The target was the transcription antitermination protein NusB from Spiroplasma.

Target sequence: MEIKTTSNIARRKGLIKILYRFYILNCEDQRIKQELLDNFQLEFDEESIKVSLELFNKRLEYEDLASQLLSDNWTWNRIPNIFKAIIITGIFEIKDLEVPKTVVINEMVNLSRSYQPNLDSKFINAILDKID

Starting nanobody, numbered sequentially along its chain: QVQLVESGGGLVQPGGSLRLSCAASGFTSKYYTMGWFRQDPGKEREFVAALIWSDGSTAYADSVKGRFTISRDNAKNTLYLQMNNPKPEDTAVYYCARGSGYYLSRDPDEYYYWGQGTQVTVSS

This is the structural model for those sequences.
Amino acid sequence: MEIKTTSNIARRKGLIKILYRFYILNCEDQRIKQELLDNFQLEFDEESIKVSLELFNKRLEYEDLASQLLSDNWTWNRIPNIFKAIIITGIFEIKDLEVPKTVVINEMVNLSRSYQPNLDSKFINAILDKID
Amino acid sequence: QVQLVESGGGLVQPGGSLRLSCAASGFTSKYYTMGWFRQDPGKEREFVAALIWSDGSTAYADSVKGRFTISRDNAKNTLYLQMNNPKPEDTAVYYCARGSGYYLSRDPDEYYYWGQGTQVTVSS
Repeated sequence: MEIKTTSNIARRKGLIKILYRFYILNCEDQRIKQELLDNFQLEFDEESIKVSLELFNKRLEYEDLASQLLSDNWTWNRIPNIFKAIIITGIFEIKDLEVPKTVVINEMVNLSRSYQPNLDSKFINAILDKID
Repeated sequence: QVQLVESGGGLVQPGGSLRLSCAASGFTSKYYTMGWFRQDPGKEREFVAALIWSDGSTAYADSVKGRFTISRDNAKNTLYLQMNNPKPEDTAVYYCARGSGYYLSRDPDEYYYWGQGTQVTVSS
């Protein structure tokens, strides 16, 4: 009866990890979706798998949204893969999971500093603050 | 504005029953978990029960298993806690809470939205 409890921090990192894998492999969504269904990620419980699949159903929509929010000098394809993963996960948490925007921005800025300390975290803040 | 409003609290005799309700409004997400927590003055909030809205999966604190039932009514956006055979130690303020995603959490810090609470008193 015991369900493995997953914290929001662990789920957030897991979603970012699977999106990052998608971007670095430059593969079709179907490959990652199949890996999730086969439980290749090993640390995902059933609920995390369901959420990850829904994220992939929304990925293109949220990439389009993020692209519209970039400044004129940027395109989505020029964004580093880890920041693509952070941004898309952040949009999903705000829109589909209704995590408070202030919580999402704070956590994603913290994660961006952990993964890439040389990038200005205000970039993450600026994009996510415009969501909704 | 998002809002959770509890109702149904009051005085109940040991061995009786009481049903708590939590009406949710202003939310748009379909991916969420709802829970009941309770708190005595001066103590930390204690997990009672939780439910994943989309599939109805539930978890209960050991102290209430077999006595309390968490349920929902999709049409009314309302969460319930049916409290059967309550004991004096169940006396507390009961809070409705909403978290995100598809997972059942016993940690109140994983819930982002809270109601104001409703008092339940089980006579000794």

Every structure and binding effect described here was predicted by computation, not measured.

The first candidate carried Y31F+Y103S. In the binder's CDR1, Tyr31 had hydrogen-bonded to target Glu54 and lain against it and Leu97, while Tyr103 in CDR3 had covered target Thr6, Ser7, Asn8 and Arg11. The modelled interface improved, and this candidate became the baseline. Phe31 touched target Lys50, Val51, Glu54 and Leu97, and Ser103 hydrogen-bonded to the backbone of target Thr6. A nonpolar ring may have suited the valine and leucine, but neither substitution was tested alone.

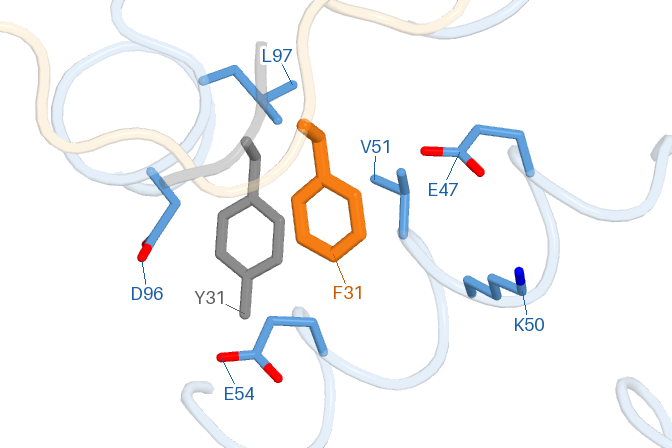
Y31F beside target Lys50, Val51, Glu54 and Leu97, with the old side chain gray, the new one orange and target residues blue. Only one of the repeated predictions is pictured each time, with dashes for its possible hydrogen bonds; the discussion ignores those that don't recur across predictions.

S29N replaced a CDR1 serine that hydrogen-bonded to target Asp96 and Glu98 and rested against Leu97. Computed binding fell sharply. No reliable pose emerged, possibly because the longer amide did not fit so close to the target.

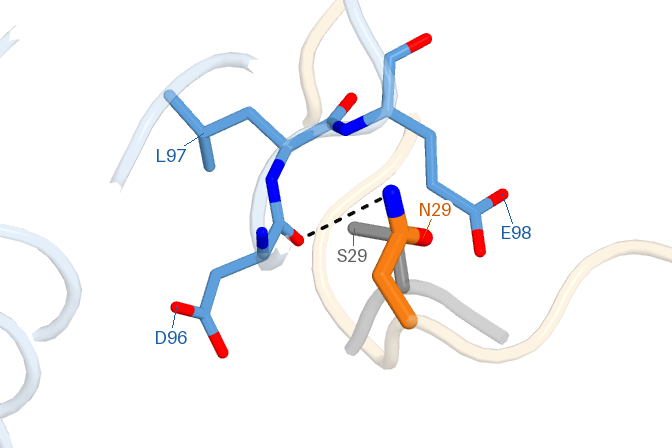
S29N beside target Asp96, Leu97 and Glu98.

In CDR2, A59Y enlarged an alanine that had no lasting contact with the target. The candidate ranked better and became the baseline. Tyr59 hydrogen-bonded to target Glu2, while CDR3 lost contacts with target Asn8 and Ser48. Extra bulk near the target's N-terminus may have helped, though not necessarily through that bond.

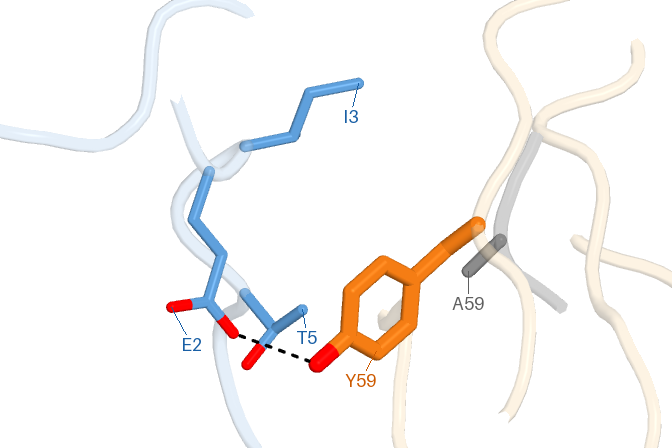
A59Y near target Glu2, Ile3 and Thr5.

Y102E put an acid in place of a CDR3 ring that lay against target Glu47 and Val51. The result was expected to be a stronger binder and was carried forward. Glu102 still touched target Glu47 and formed a salt bridge with Lys50, a charge pairing that probably outweighed the loss of the ring.

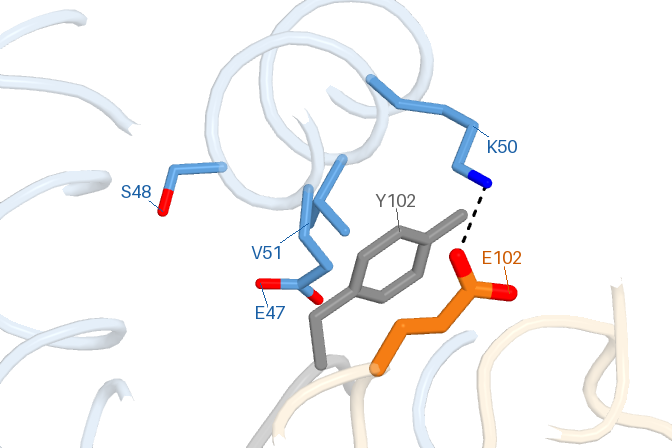
Y102E among target Glu47, Lys50 and Val51.

S100T added a methyl group to a CDR3 serine that hydrogen-bonded through its backbone to target Arg11, and both touched target Leu97 and bonded to its backbone. The modelled interface deteriorated badly. Thr100 lost the Leu97 bond but gained one to target Asn8 and a contact with Val99, so the contacts did not readily explain the loss. Its branched side chain may have strained the loop.

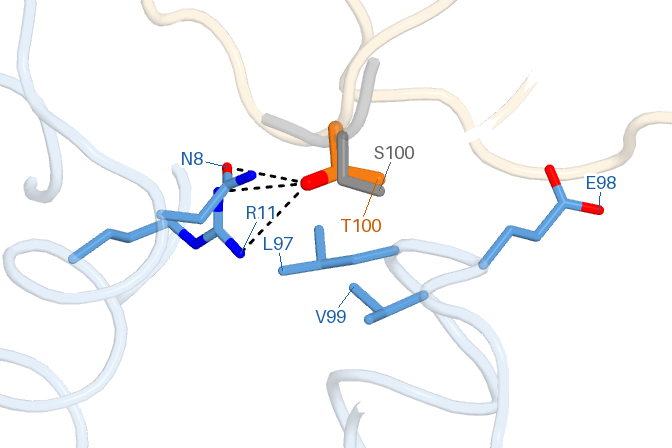
S100T amid target Asn8, Arg11, Leu97 and Val99.

S29G+Y112F+Y113H altered both CDR1 and CDR3. Binder Ser29 had engaged target Leu97 and Glu98; Tyr112 had hydrogen-bonded to target Asn8 and covered Val99, Pro100 and Val103; Tyr113 had bonded to the backbone of target Glu98 and leaned on Pro100. This candidate ranked far worse and could not be placed with confidence. Each substitution removed a hydroxyl, so lost hydrogen bonds were a plausible cause.

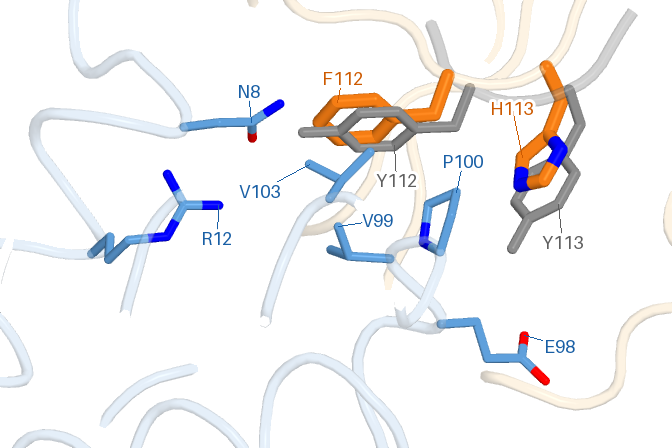
Y112F and Y113H facing target Asn8, Glu98, Val99, Pro100 and Val103.

In S54T+Y113V, the CDR2 serine had only grazed target Lys50, whereas the tyrosine had held target Glu98 and Pro100. Predicted binding went down steeply, leaving no dependable pose. Valine offered neither the ring's reach nor its hydroxyl, a likely cost, although binder Thr54 could have contributed.

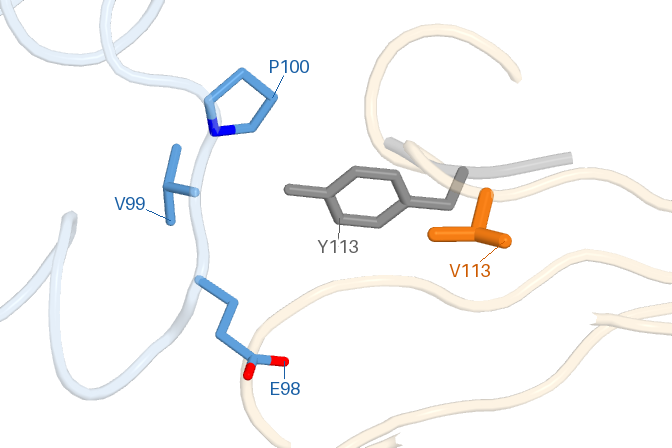
Y113V beside target Glu98, Val99 and Pro100.

S105E+Y112P changed a CDR3 serine that brushed target Ile3 and the tyrosine spanning target Asn8, Val99, Pro100 and Val103. A much weaker binder was expected, and its position was uncertain. Proline may have both uncovered the nonpolar patch and distorted the backbone; the added charge was not assessed separately.

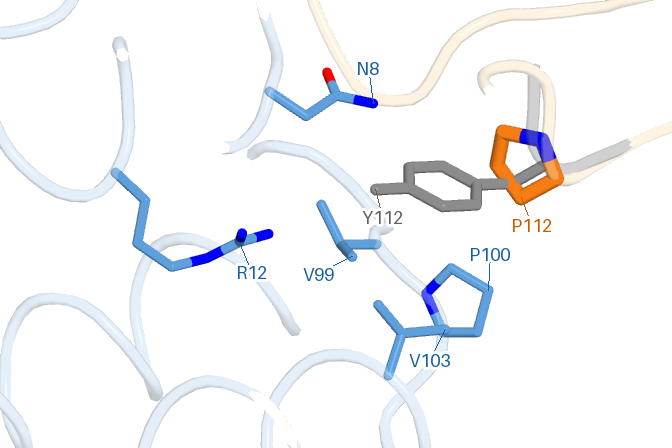
Y112P laid onto the baseline's pose, near target Asn8, Val99, Pro100 and Val103.

L104Y replaced a CDR3 leucine resting on target Ile3. The ranking hardly moved, and the baseline kept leucine. Tyr104 lay against target Thr5 instead, apparently trading one contact for another of similar worth.

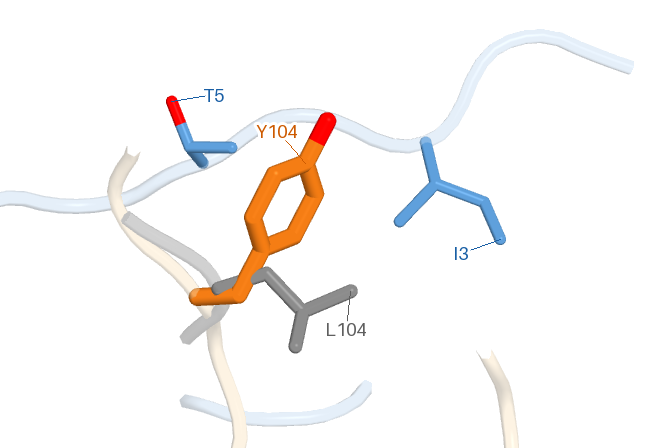
L104Y with target Ile3 and Thr5.

F31L+E102K removed the binder's ring over target Lys50, Val51, Glu54 and Leu97 and reversed the charge paired with Lys50. The modelled interface deteriorated severely, with no trustworthy arrangement of the two proteins. Repulsion between the lysines, poorer coverage by leucine, or both could have been responsible.

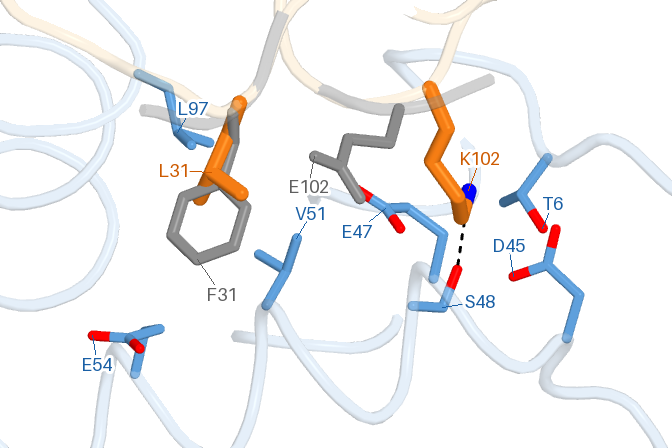
F31L and E102K near target Glu47, Val51, Glu54 and Leu97.

R98K+S100D involved CDR3 Arg98, which formed a salt bridge with target Glu98, and Ser100, which met target Arg11 and Leu97. The pair ranked far worse and gave no convincing pose. Lysine kept the charge but perhaps not the geometry of the bridge, while aspartate may have been too large or too charged for its site.

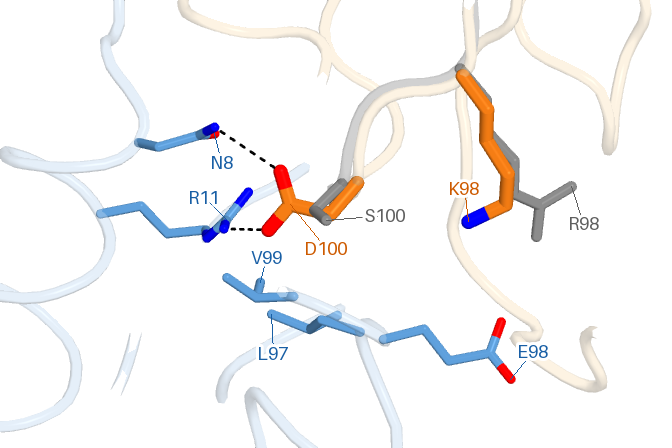
R98K and S100D with target Arg11, Leu97 and Glu98.

Y59V shortened the CDR2 tyrosine, which in the current baseline rested on target Ile3. Computed binding stayed about level, and the substitution was not adopted. Val59 made no persistent contact, and binder Ser103 stopped packing against target Thr6. The ring was evidently dispensable, leaving its earlier advantage over alanine unexplained by contacts.

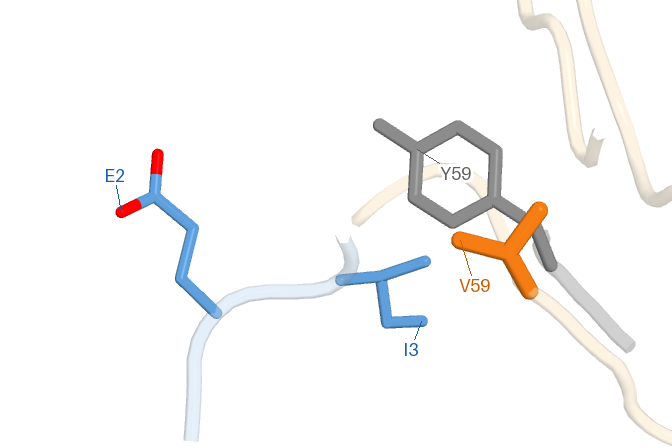
Y59V near target Glu2 and Ile3.

F27K+F31T+Y112E exchanged three binder aromatics: Phe27 on target Glu98, Phe31 on the patch around target Val51 and Leu97, and Tyr112 between target Asn8 and Pro100. The candidate was expected to bind far more weakly, and its pose was unresolved. Polar and charged side chains probably covered these surfaces poorly, though their individual costs were unknown.

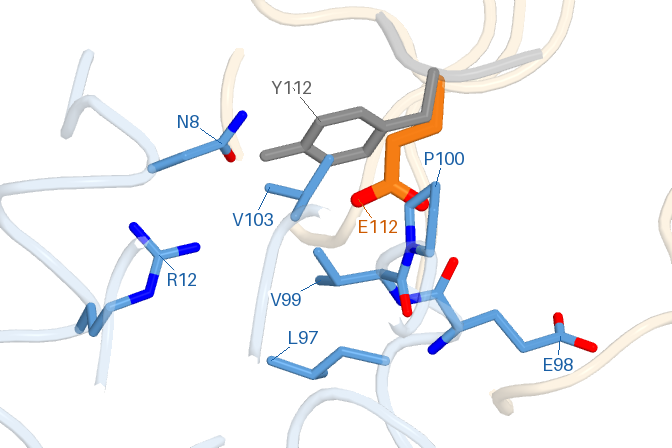
Y112E superimposed on the baseline's pose, with target Asn8, Val99, Pro100 and Val103.

S100T+S103Y changed the binder serine beside target Arg11 and Leu97 and restored tyrosine where serine had touched target Thr5 and bonded to the Thr6 backbone. Computed binding dropped heavily. Thr100 again reached target Asn8 and Val99, while Tyr103 touched target Thr6, Ser7 and Glu47 and hydrogen-bonded to Asn8. Threonine had been costly alone and could have accounted for the drop despite these contacts.

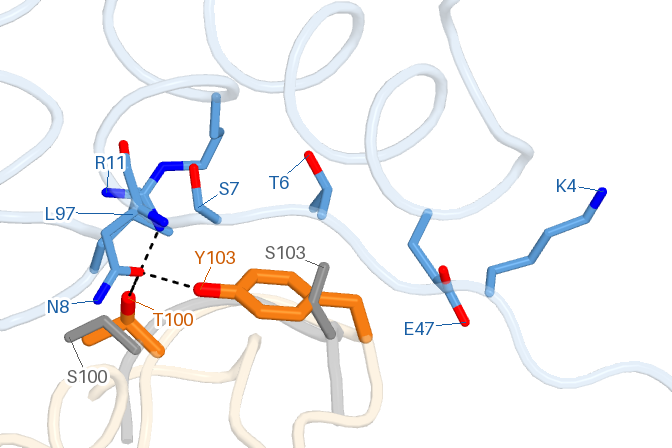
S100T and S103Y among target Thr6, Asn8, Arg11, Glu47 and Leu97.

S54A+Y59R+S100A replaced the binder's Ser54, marginally touching target Lys50; Tyr59, on target Ile3; and Ser100, bonded to target Arg11 and Leu97. The modelled interface improved, and all three entered the baseline. Ala54 made no stable contact, Arg59 stayed on target Ile3, and binder Leu104 gained a backbone-to-backbone hydrogen bond with target Lys4. Ala100 kept the backbone bond to target Arg11 and the packing against Leu97, suggesting that smallness mattered more there than a hydroxyl. No single substitution could be credited.

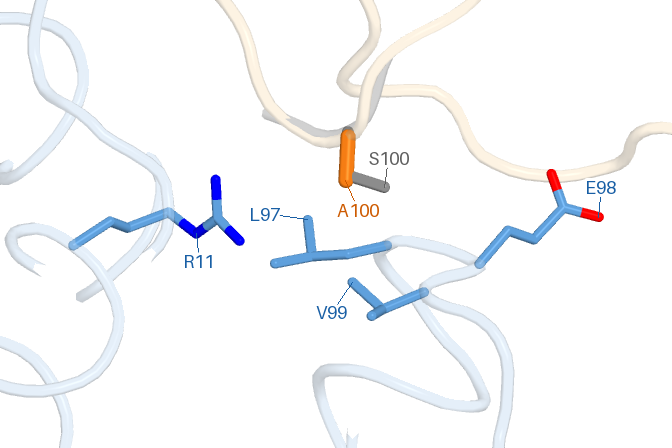
S100A beside target Arg11 and Leu97.

A100T+S103Y enlarged that alanine against target Arg11 and Leu97, along with the binder serine now bonded to the backbones of target Lys4 and Thr6. This candidate ranked much worse. Thr100 once more contacted target Asn8 and Val99, Tyr103 touched only target Thr6, and binder Leu104 lost its bond to target Lys4. The added bulk may have disturbed how CDR3 met the target's N-terminal loop.

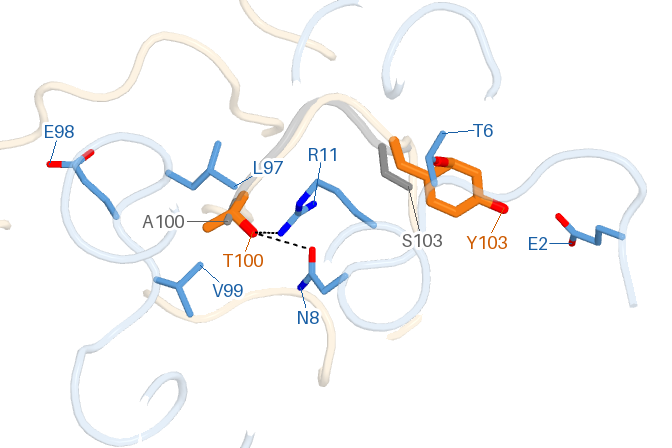
A100T and S103Y near target Thr6, Asn8, Arg11, Leu97 and Val99.

L104A+Y113F trimmed the binder leucine at target Ile3 and Lys4 and removed the hydroxyl from the tyrosine bonded to target Glu98. Predicted binding went far down. Phe113 still lay on target Pro100 but lacked the hydrogen bond, and Ala104 merely grazed target Thr5. Binder Arg59 and Ser103 also lost contacts with the N-terminal loop, although binder Ser57 reached target Ile3. Losses at either site could have explained the result.

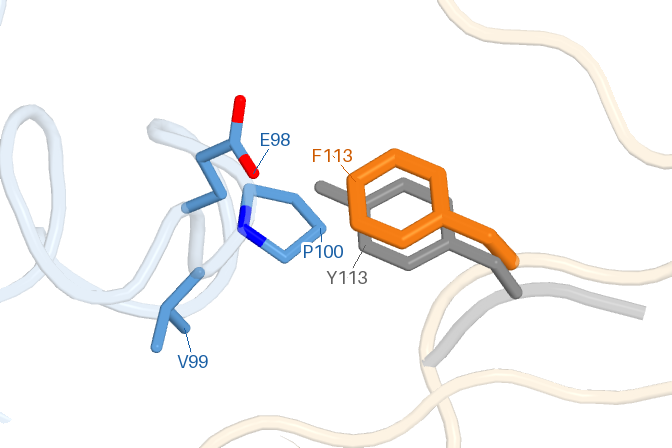
Y113F with target Glu98, Val99 and Pro100.

The best design was the baseline established by S54A+Y59R+S100A. Carrying Y31F+S54A+A59R+S100A+Y102E+Y103S relative to the start, it ranked far better than the starting nanobody, and its interface was predicted with confidence.

Final sequence: QVQLVESGGGLVQPGGSLRLSCAASGFTSKFYTMGWFRQDPGKEREFVAALIWADGSTRYADSVKGRFTISRDNAKNTLYLQMNNPKPEDTAVYYCARGAGESLSRDPDEYYYWGQGTQVTVSS

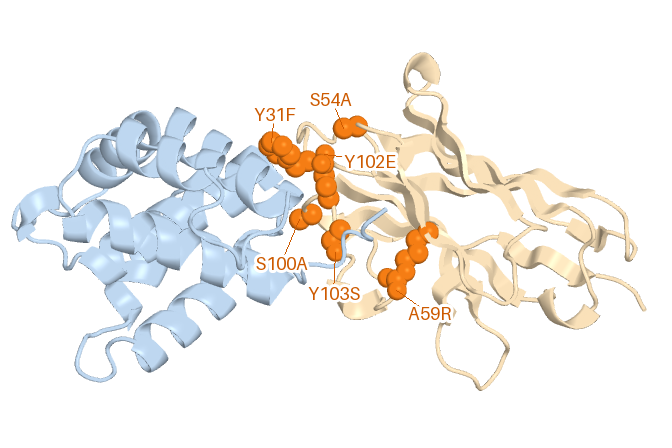
The final complex, with the target pale blue, the binder pale orange and side chains that differ from the start as orange spheres.

Overall, the predictions favored a binder that surrounded target Glu98, using Phe27 for packing, Thr28, Ser29 and Tyr113 for hydrogen bonds, and Arg98 for a salt bridge. They favored rings on the nonpolar patches: binder Phe31 over target Val51 and Leu97, and binder Tyr112 and Tyr113, hydroxyls intact, around target Pro100, although that evidence came from combined substitutions. An acid at binder position 102 suited target Lys50, and a small alanine or serine at binder position 100 suited the space by target Arg11 and Leu97. Binder Ser103 and Leu104 held the backbone of the target's N-terminal loop, where binder positions 59 and 104 tolerated some variety.

The clearest things to avoid in the binder were threonine at position 100 and asparagine at 29, each costly alone. Combinations that replaced Tyr112 or Tyr113, removed the ring at 31 or disturbed the salt bridges from positions 98 and 102 were also disfavored.